Designing a minibinder against a DUF1492 domain-containing protein

Our target was a DUF1492 domain-containing protein from Limosilactobacillus.

Its sequence, possibly a single domain of that protein, was: MSNMVEDKEIESEVVKFLDRDVRRSIMLIHSATSISSPRFDGMPKGSSNGNSSERKMIAYADAKSKMELVNAAFNMMDDDEAAVLQGLYVKGWTVTKISMELCLSRRSVFRLRKRGLLDFAYCYNAGELIDRLTNKETA

The starting minibinder was: MKMKRKDLIKLYYSLFEEKRKKAYKRVLERGYATDKDIDEVAMSISDPDEFDEFEDLVEAANNQ

Predicted structure:
């Protein structure tokens, strides 16, 4: 029986995931590993309790685990599709910049983006993003 | 059928969301689109066919 999830809904869910969860995970990982910052390990000020350090380690581990699944999804996809999504949502490039870097027309970049968003939804963590949409419909 | 450049831009402006309308107001005032204008519109377009139509309109406008 069809769940009636449309491509537009899938695309929107993937964009939200890439634009919020992935980008924030990248920022968290970068903060934790760049410019050795005692504040990151010891925040907030005036607190050095194990709960604060534990929460930061859990958040870092979660971000790392999520990015491993994201990278695995990109590796399963067509190279051009993955490159376009990585350019837009990981590197923050414009369509024109991607077009120039990949030697593709802007029209082609858009076609690859649409195909890539749909493919990513099925490749990421065994279709987790599709499952989210299906569960929302049953709720 | 041949439409005047400013009529093409007005039609295009009326078909797009509020963010796209702001970008096209600049295009209407100048009478042509730059790569920056195209990238701003691209951020709000999800449908490749809509983007193809947009690029066709931009080409028609810029060639006038």
């Amino acid at each position: 029986m069809s769940n009636m999830v449309e491509d537009k809904e899938i695309e929107s869910e993937v964009v939200k995931f890439l634009d919020r969860d992935v980008r924030r995970s990248i920022m968290l990982i970068h903060s934790a590993t760049s410019i050795s910052s005692p504040r990151f390990d010891g925040m907030p000020k005036g607190s050095s309790n194990g709960n604060s350090s534990e929460r930061k380690m859990i958040a870092y581990a979660d971000a790392k685990s999520k990015m491993e699944l994201v990278n695995a999804a990109f590796n399963m996809m067509d190279d051009d599709e993955a490159a376009v999504l990585q350019g837009l949502y990981v590197k923050g490039w414009t369509v024109t910049k991607i077009s120039m870097e990949l030697c593709l027309s802007r029209r082609s970049v858009f076609r690859l983006r649409k195909r890539g968003l749909l493919d990513f939804a099925y490749c990421y963590n065994a279709g987790e993003l599709i499952d989210r949409l299906t569960n929302k419909e049953t709720a | 059928m041949k439409m005047k450049r400013k009529d093409l831009i007005k039609l295009y402006y009326s078909l797009f969301e509020e963010k796209r309308k702001k970008a096209y107001k600049r295009v209407l005032e100048r009478g042509y689109a730059t790569d920056k204008d195209i990238d701003e519109v691209a951020m709000s377009i999800s449908d490749p066919d809509e983007f193809d139509e947009f690029e066709d309109l931009v080409e028609a406008a810029n060639n006038q």

Every structure here was predicted, and every verdict on binding was computed from those structures rather than measured.

We began with two substitutions in the binder, Asp39Pro and Asp52Gln, and the predicted hold on the target was looser. Neither version settled into a reliable position on the target, so there were no contacts to compare. Proline may have disturbed the third helix, and glutamine removed a charge from the fourth, but their effects could not be separated. The starting design remained the template, meaning the best design so far, on which the next step was built.

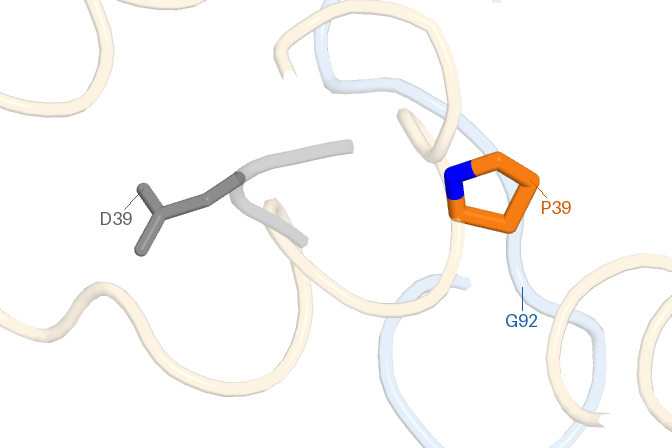
Asp39Pro near target Gly92, with the old binder laid onto the new pose, the old side chain in gray, the new one in orange and the target in blue. In every panel, a dashed line is a polar contact in that particular model; the text counts only contacts that most of the models share.

Next came Ala61Val, and computed against the template, it was positive for binding. Where the alanine version had no dependable placement, this one had an interface we could read, yet Val61, in the fourth helix, made no lasting contact with the target. Any benefit was presumably indirect. Val61 went into the template.

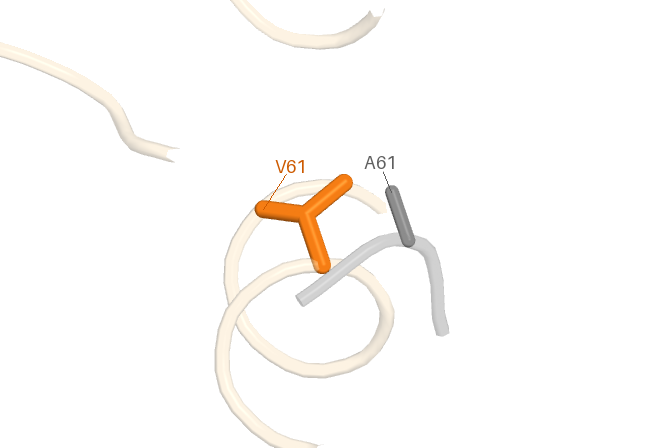
Ala61Val, with no target residue near enough to draw.

Introducing Asp35Asn and Asp56Phe gave a large decline in predicted binding. In the template, Asp35 on the third helix lay against target Thr94 and Thr96 and hydrogen-bonded to the latter, while Asp56 on the fourth formed a salt bridge with target Arg107. The variant could not be placed with confidence. Phenylalanine cannot make that bridge, and asparagine generally accepts hydrogen bonds less strongly than aspartate, so either may have contributed. Neither was kept.

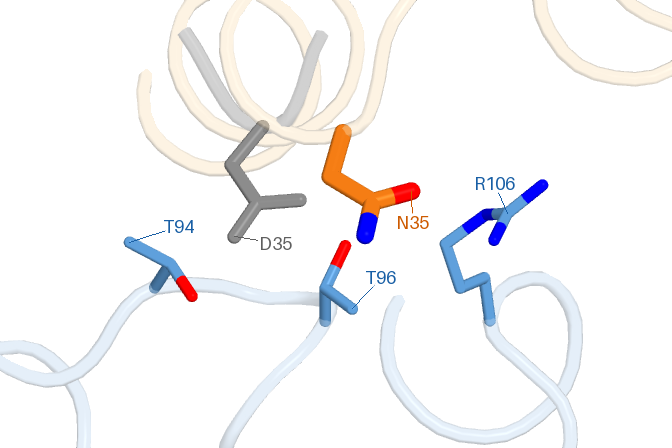
Asp35Asn laid onto the template's pose, with target Thr94, Thr96 and Arg106.

The next change was Glu18Gly, Met43Thr and Phe51Tyr, and the modelled hold became far tighter. Binder position 18, in a loop, had no regular target partner before or after. Met43 on the third helix had touched target Leu88 and Arg113, and the shorter threonine kept only Arg113. Phe51 on the fourth had rested against target Arg106, Arg107 and Phe110, and tyrosine kept the last two. Binder Ala42 also lost its packing against target Phe110. The contacts therefore did not explain the gain, and no single substitution could take the credit. All three entered the template.

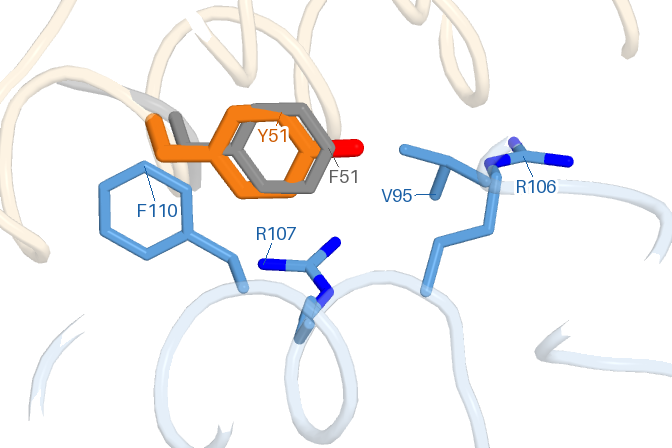
Phe51Tyr among target Val95, Arg106, Arg107 and Phe110.

Asp39Leu with Glu59Lys, computed against this new template, was strongly negative for binding. Binder Asp39 had sat against target Thr94 and hydrogen-bonded to the backbone of Val95, and binder Glu59 had formed a salt bridge with target Arg107. No trustworthy pose remained. A leucine side chain cannot make a hydrogen bond, and lysine would put a positive charge beside an arginine, so both were plausible causes. The template stood.

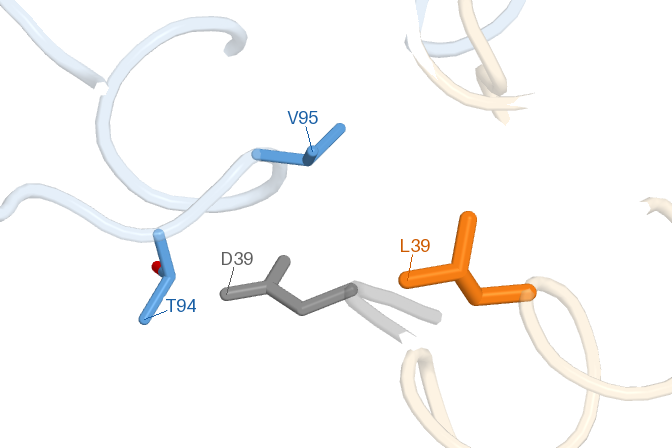
Asp39Leu laid onto the template's pose, beside target Thr94 and Val95.

Putting in Thr43Leu, Asp52Glu and Phe54Tyr brought a steep decline in expected binding. Binder Thr43 had leaned on target Arg113, and binder Asp52 had formed salt bridges with target Arg107 and Arg111, whereas Phe54 had no consistent partner. The variant's placement was uncertain. Glutamate keeps the charge but carries it one carbon farther out, which might have spoiled the fit between the arginines, though it was not tested alone. All three were dropped.

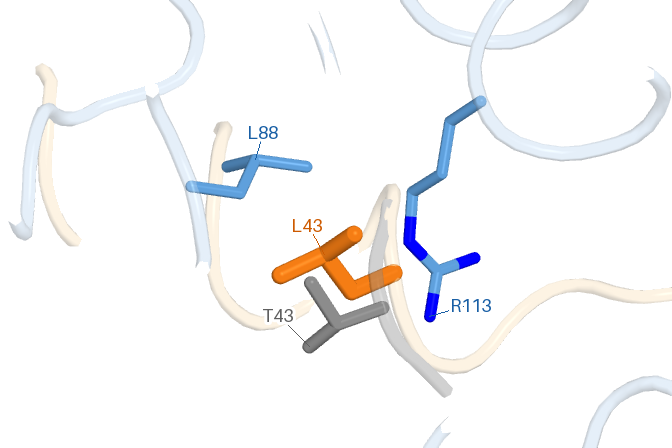
Thr43Leu laid onto the template's pose, with target Leu88 and Arg113.

With Asp39Leu, Ser46Thr and Tyr51Gly, the predicted hold was far looser. In the template, the loop residue Ser46 touched target Lys8 and hydrogen-bonded to Glu11 and Lys114, reaching Lys114 through its backbone too. Binder Tyr51 lay against target Arg107 and Phe110. The variant had no convincing pose and was set aside. Threonine's extra methyl may have crowded the loop, while glycine removed the aromatic ring and leucine again removed the group that bonded to target Val95.

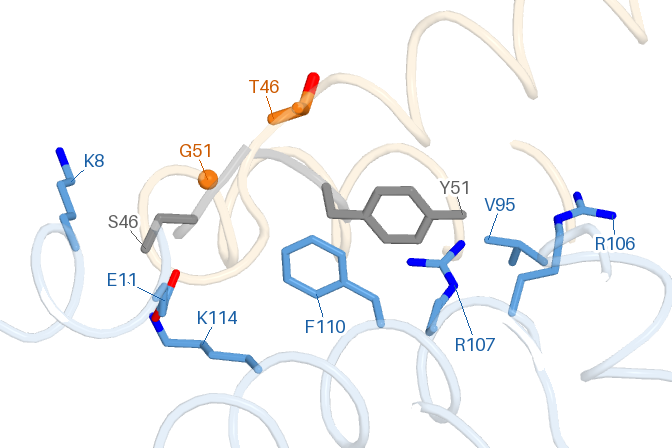
Ser46Thr and Tyr51Gly laid onto the template's pose, with target residues including Lys8, Glu11, Arg107, Phe110 and Lys114.

For Ile38Ala with Asp39Ala, the computed outcome was strongly negative for binding. Binder Ile38 had nestled against target Val95 and Arg106, right beside the hydrogen bond from Asp39. With both cut back to methyl groups, the binder found no clear seat, perhaps because its third helix had lost nonpolar packing and a polar anchor at once. The template was unchanged.

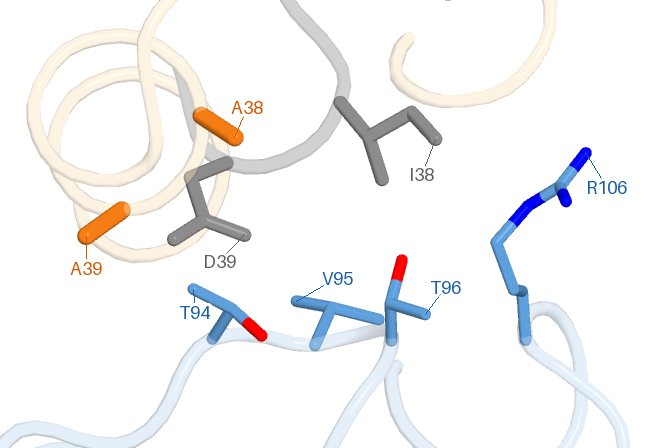
Ile38Ala and Asp39Ala, with target Thr94, Val95, Thr96 and Arg106.

Introducing Ala42Ile and Glu55Tyr produced a large drop in predicted binding. Binder Ala42 had only grazed target Val95, Phe110 and Arg113. Binder Glu55 had lain along target Arg106 and Arg107, with a salt bridge to Arg106. The new contacts could not be read reliably, but isoleucine may have been too bulky for the space, and tyrosine lacked the charge for the bridge. Neither went forward.

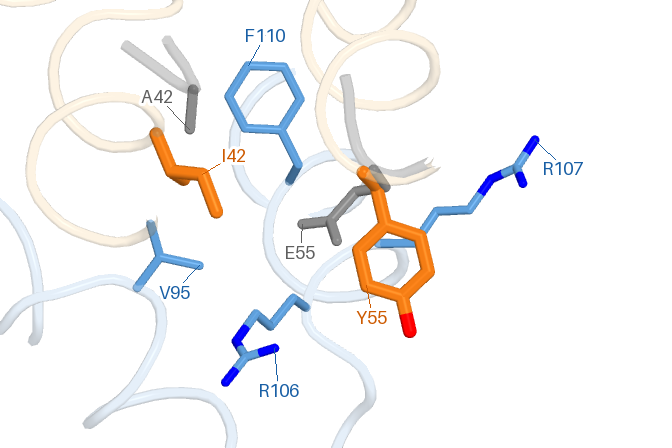
Ala42Ile and Glu55Tyr, with target Val95, Arg106, Arg107 and Phe110.

The following step paired Asp47His with Asp52Glu, and the modelled hold was much looser. Binder Asp47, in a loop, had merely brushed target Phe110, while Asp52 had bridged target Arg107 and Arg111. Again there was no dependable pose. Suspicion fell on the longer acid at position 52, although histidine could also have altered the loop. The template stayed.

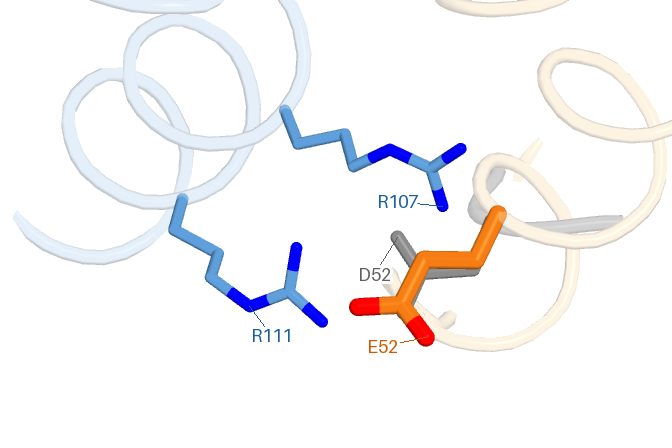
Asp52Glu laid onto the template's pose, with target Arg107 and Arg111.

Thr43Ile, Pro48Ala and Asp52Glu, computed together against the template, were strongly negative for binding. Binder Pro48, at the start of the fourth helix, had fitted against target Phe110, Arg111 and Lys114. This variant lost that ring, altered the partner of target Arg113, and could not be placed reliably, so it was discarded. Asp52Glu had now appeared in three heavy predicted losses, which was suggestive, but it had always come with other substitutions.

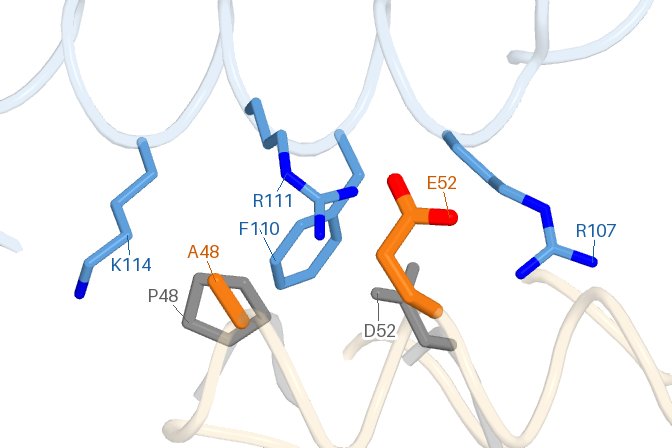
Pro48Ala and Asp52Glu laid onto the template's pose, with target Arg107, Phe110, Arg111 and Lys114.

Introducing Pro48Glu alone gave a decline in predicted binding. The glutamate still touched target Phe110 and Arg111 and even gained a salt bridge with Arg111, but it lost proline's contact with Lys114. So an extra charge pair did not guarantee a better design. Proline's compact, rigid ring probably suited this spot better, a reading also consistent with the alanine variant. The template kept Pro48.

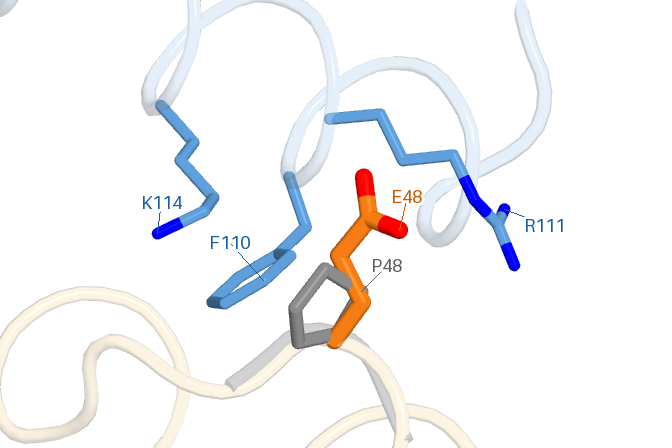
Pro48Glu, with target Phe110, Arg111 and Lys114.

Then came Asp35Asn with Glu55Gln, and the expected hold was far looser. Binder Asp35 had hydrogen-bonded to target Thr96, and binder Glu55 had paired with target Arg106. With the amides, no clear pose emerged. Because each substitution roughly preserved shape while removing charge, the result suggested that charge mattered at one or both positions. Both acids stayed.

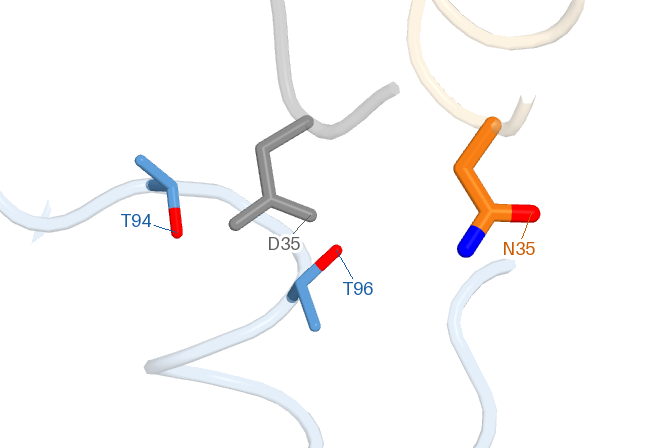
Asp35Asn laid onto the template's pose, with target Thr94 and Thr96.

Ile45Leu, Ala60Glu and Asn62Glu, computed against the template, were positive for binding. Binder loop position 45 rested on target Phe110 both before and after, and positions 60 and 62 in the fourth helix had no persistent target contact in either version. Leucine may have fitted the ring better, or the added negative charge may have suited this basic surface from a distance. The contacts did not settle the matter. All three joined the template.

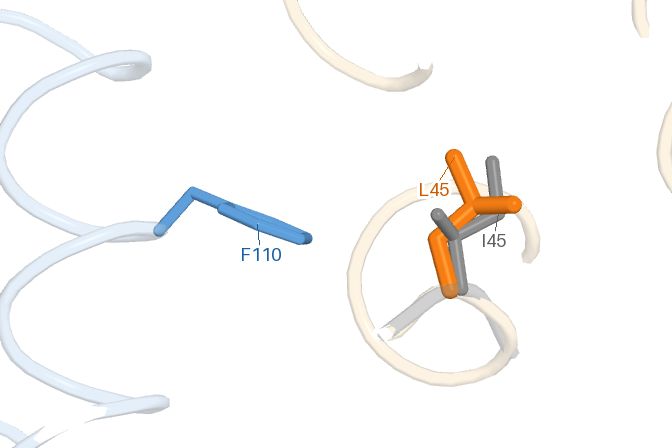
Ile45Leu beside target Phe110.

Putting in Arg20Thr gave essentially no shift in predicted binding. Neither residue at this binder loop position engaged the target steadily. Elsewhere, binder Ala42 gained a backbone hydrogen bond to target Arg113, and binder Asp35 lost its packing against target Thr96. The template was left as it was.

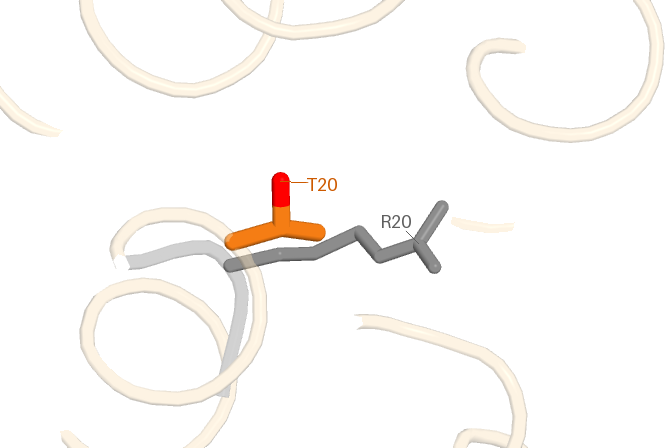
Arg20Thr, with no target residue near enough to draw.

With Leu11Lys and Arg20Thr together, the predicted hold was tighter. Neither binder position 11, in the first helix, nor position 20 made a lasting target contact before or after, so the contacts offered no explanation. Since Arg20Thr alone had been neutral, the gain pointed to Leu11Lys, by itself or in combination with it. Both were kept.

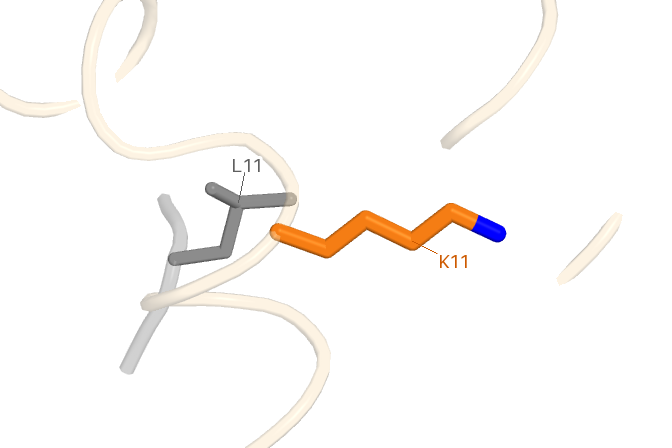
Leu11Lys, with no target residue near enough to draw.

That gave the best design overall, with a confidently modelled interface and far better predicted binding than the start. It carried Leu11Lys, Glu18Gly, Arg20Thr, Met43Thr, Ile45Leu, Phe51Tyr, Ala60Glu, Ala61Val and Asn62Glu.

Its sequence was: MKMKRKDLIKKYYSLFEGKTKKAYKRVLERGYATDKDIDEVATSLSDPDEYDEFEDLVEEVENQ

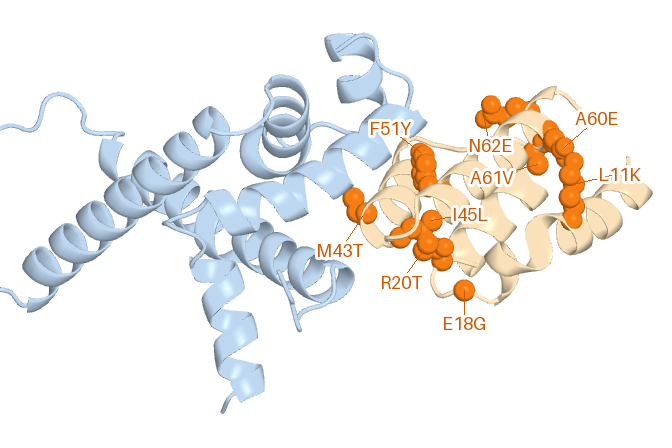
The whole final complex, with the target in pale blue, the binder in pale orange and the side chains that differ from the start as orange spheres.

So what did this target want? The predictions favored an acidic face on the binder's fourth helix, with Asp52, Glu55, Asp56 and Glu59 meeting the target's cluster of Arg106, Arg107 and Arg111. Around target Phe110 they favored nonpolar and aromatic side chains, supplied by Leu45, Pro48 and Tyr51. On the binder's third helix, the short acids Asp35 and Asp39 hydrogen-bonded to target Thr96 and the Val95 backbone, with Ile38 providing nonpolar packing and Thr43 meeting target Arg113. The binder's small, polar Ser46 linked its loop to target Glu11 and Lys114.

The predictions argued against neutralizing or reversing those acids, lengthening Asp52, replacing Pro48, stripping down Ile38 or Tyr51, and adding bulk at binder positions 42, 43 or 46, though most of these warnings came from combined substitutions. The designs they favored kept the acidic anchors intact and differed only modestly at the interface, or at positions outside it.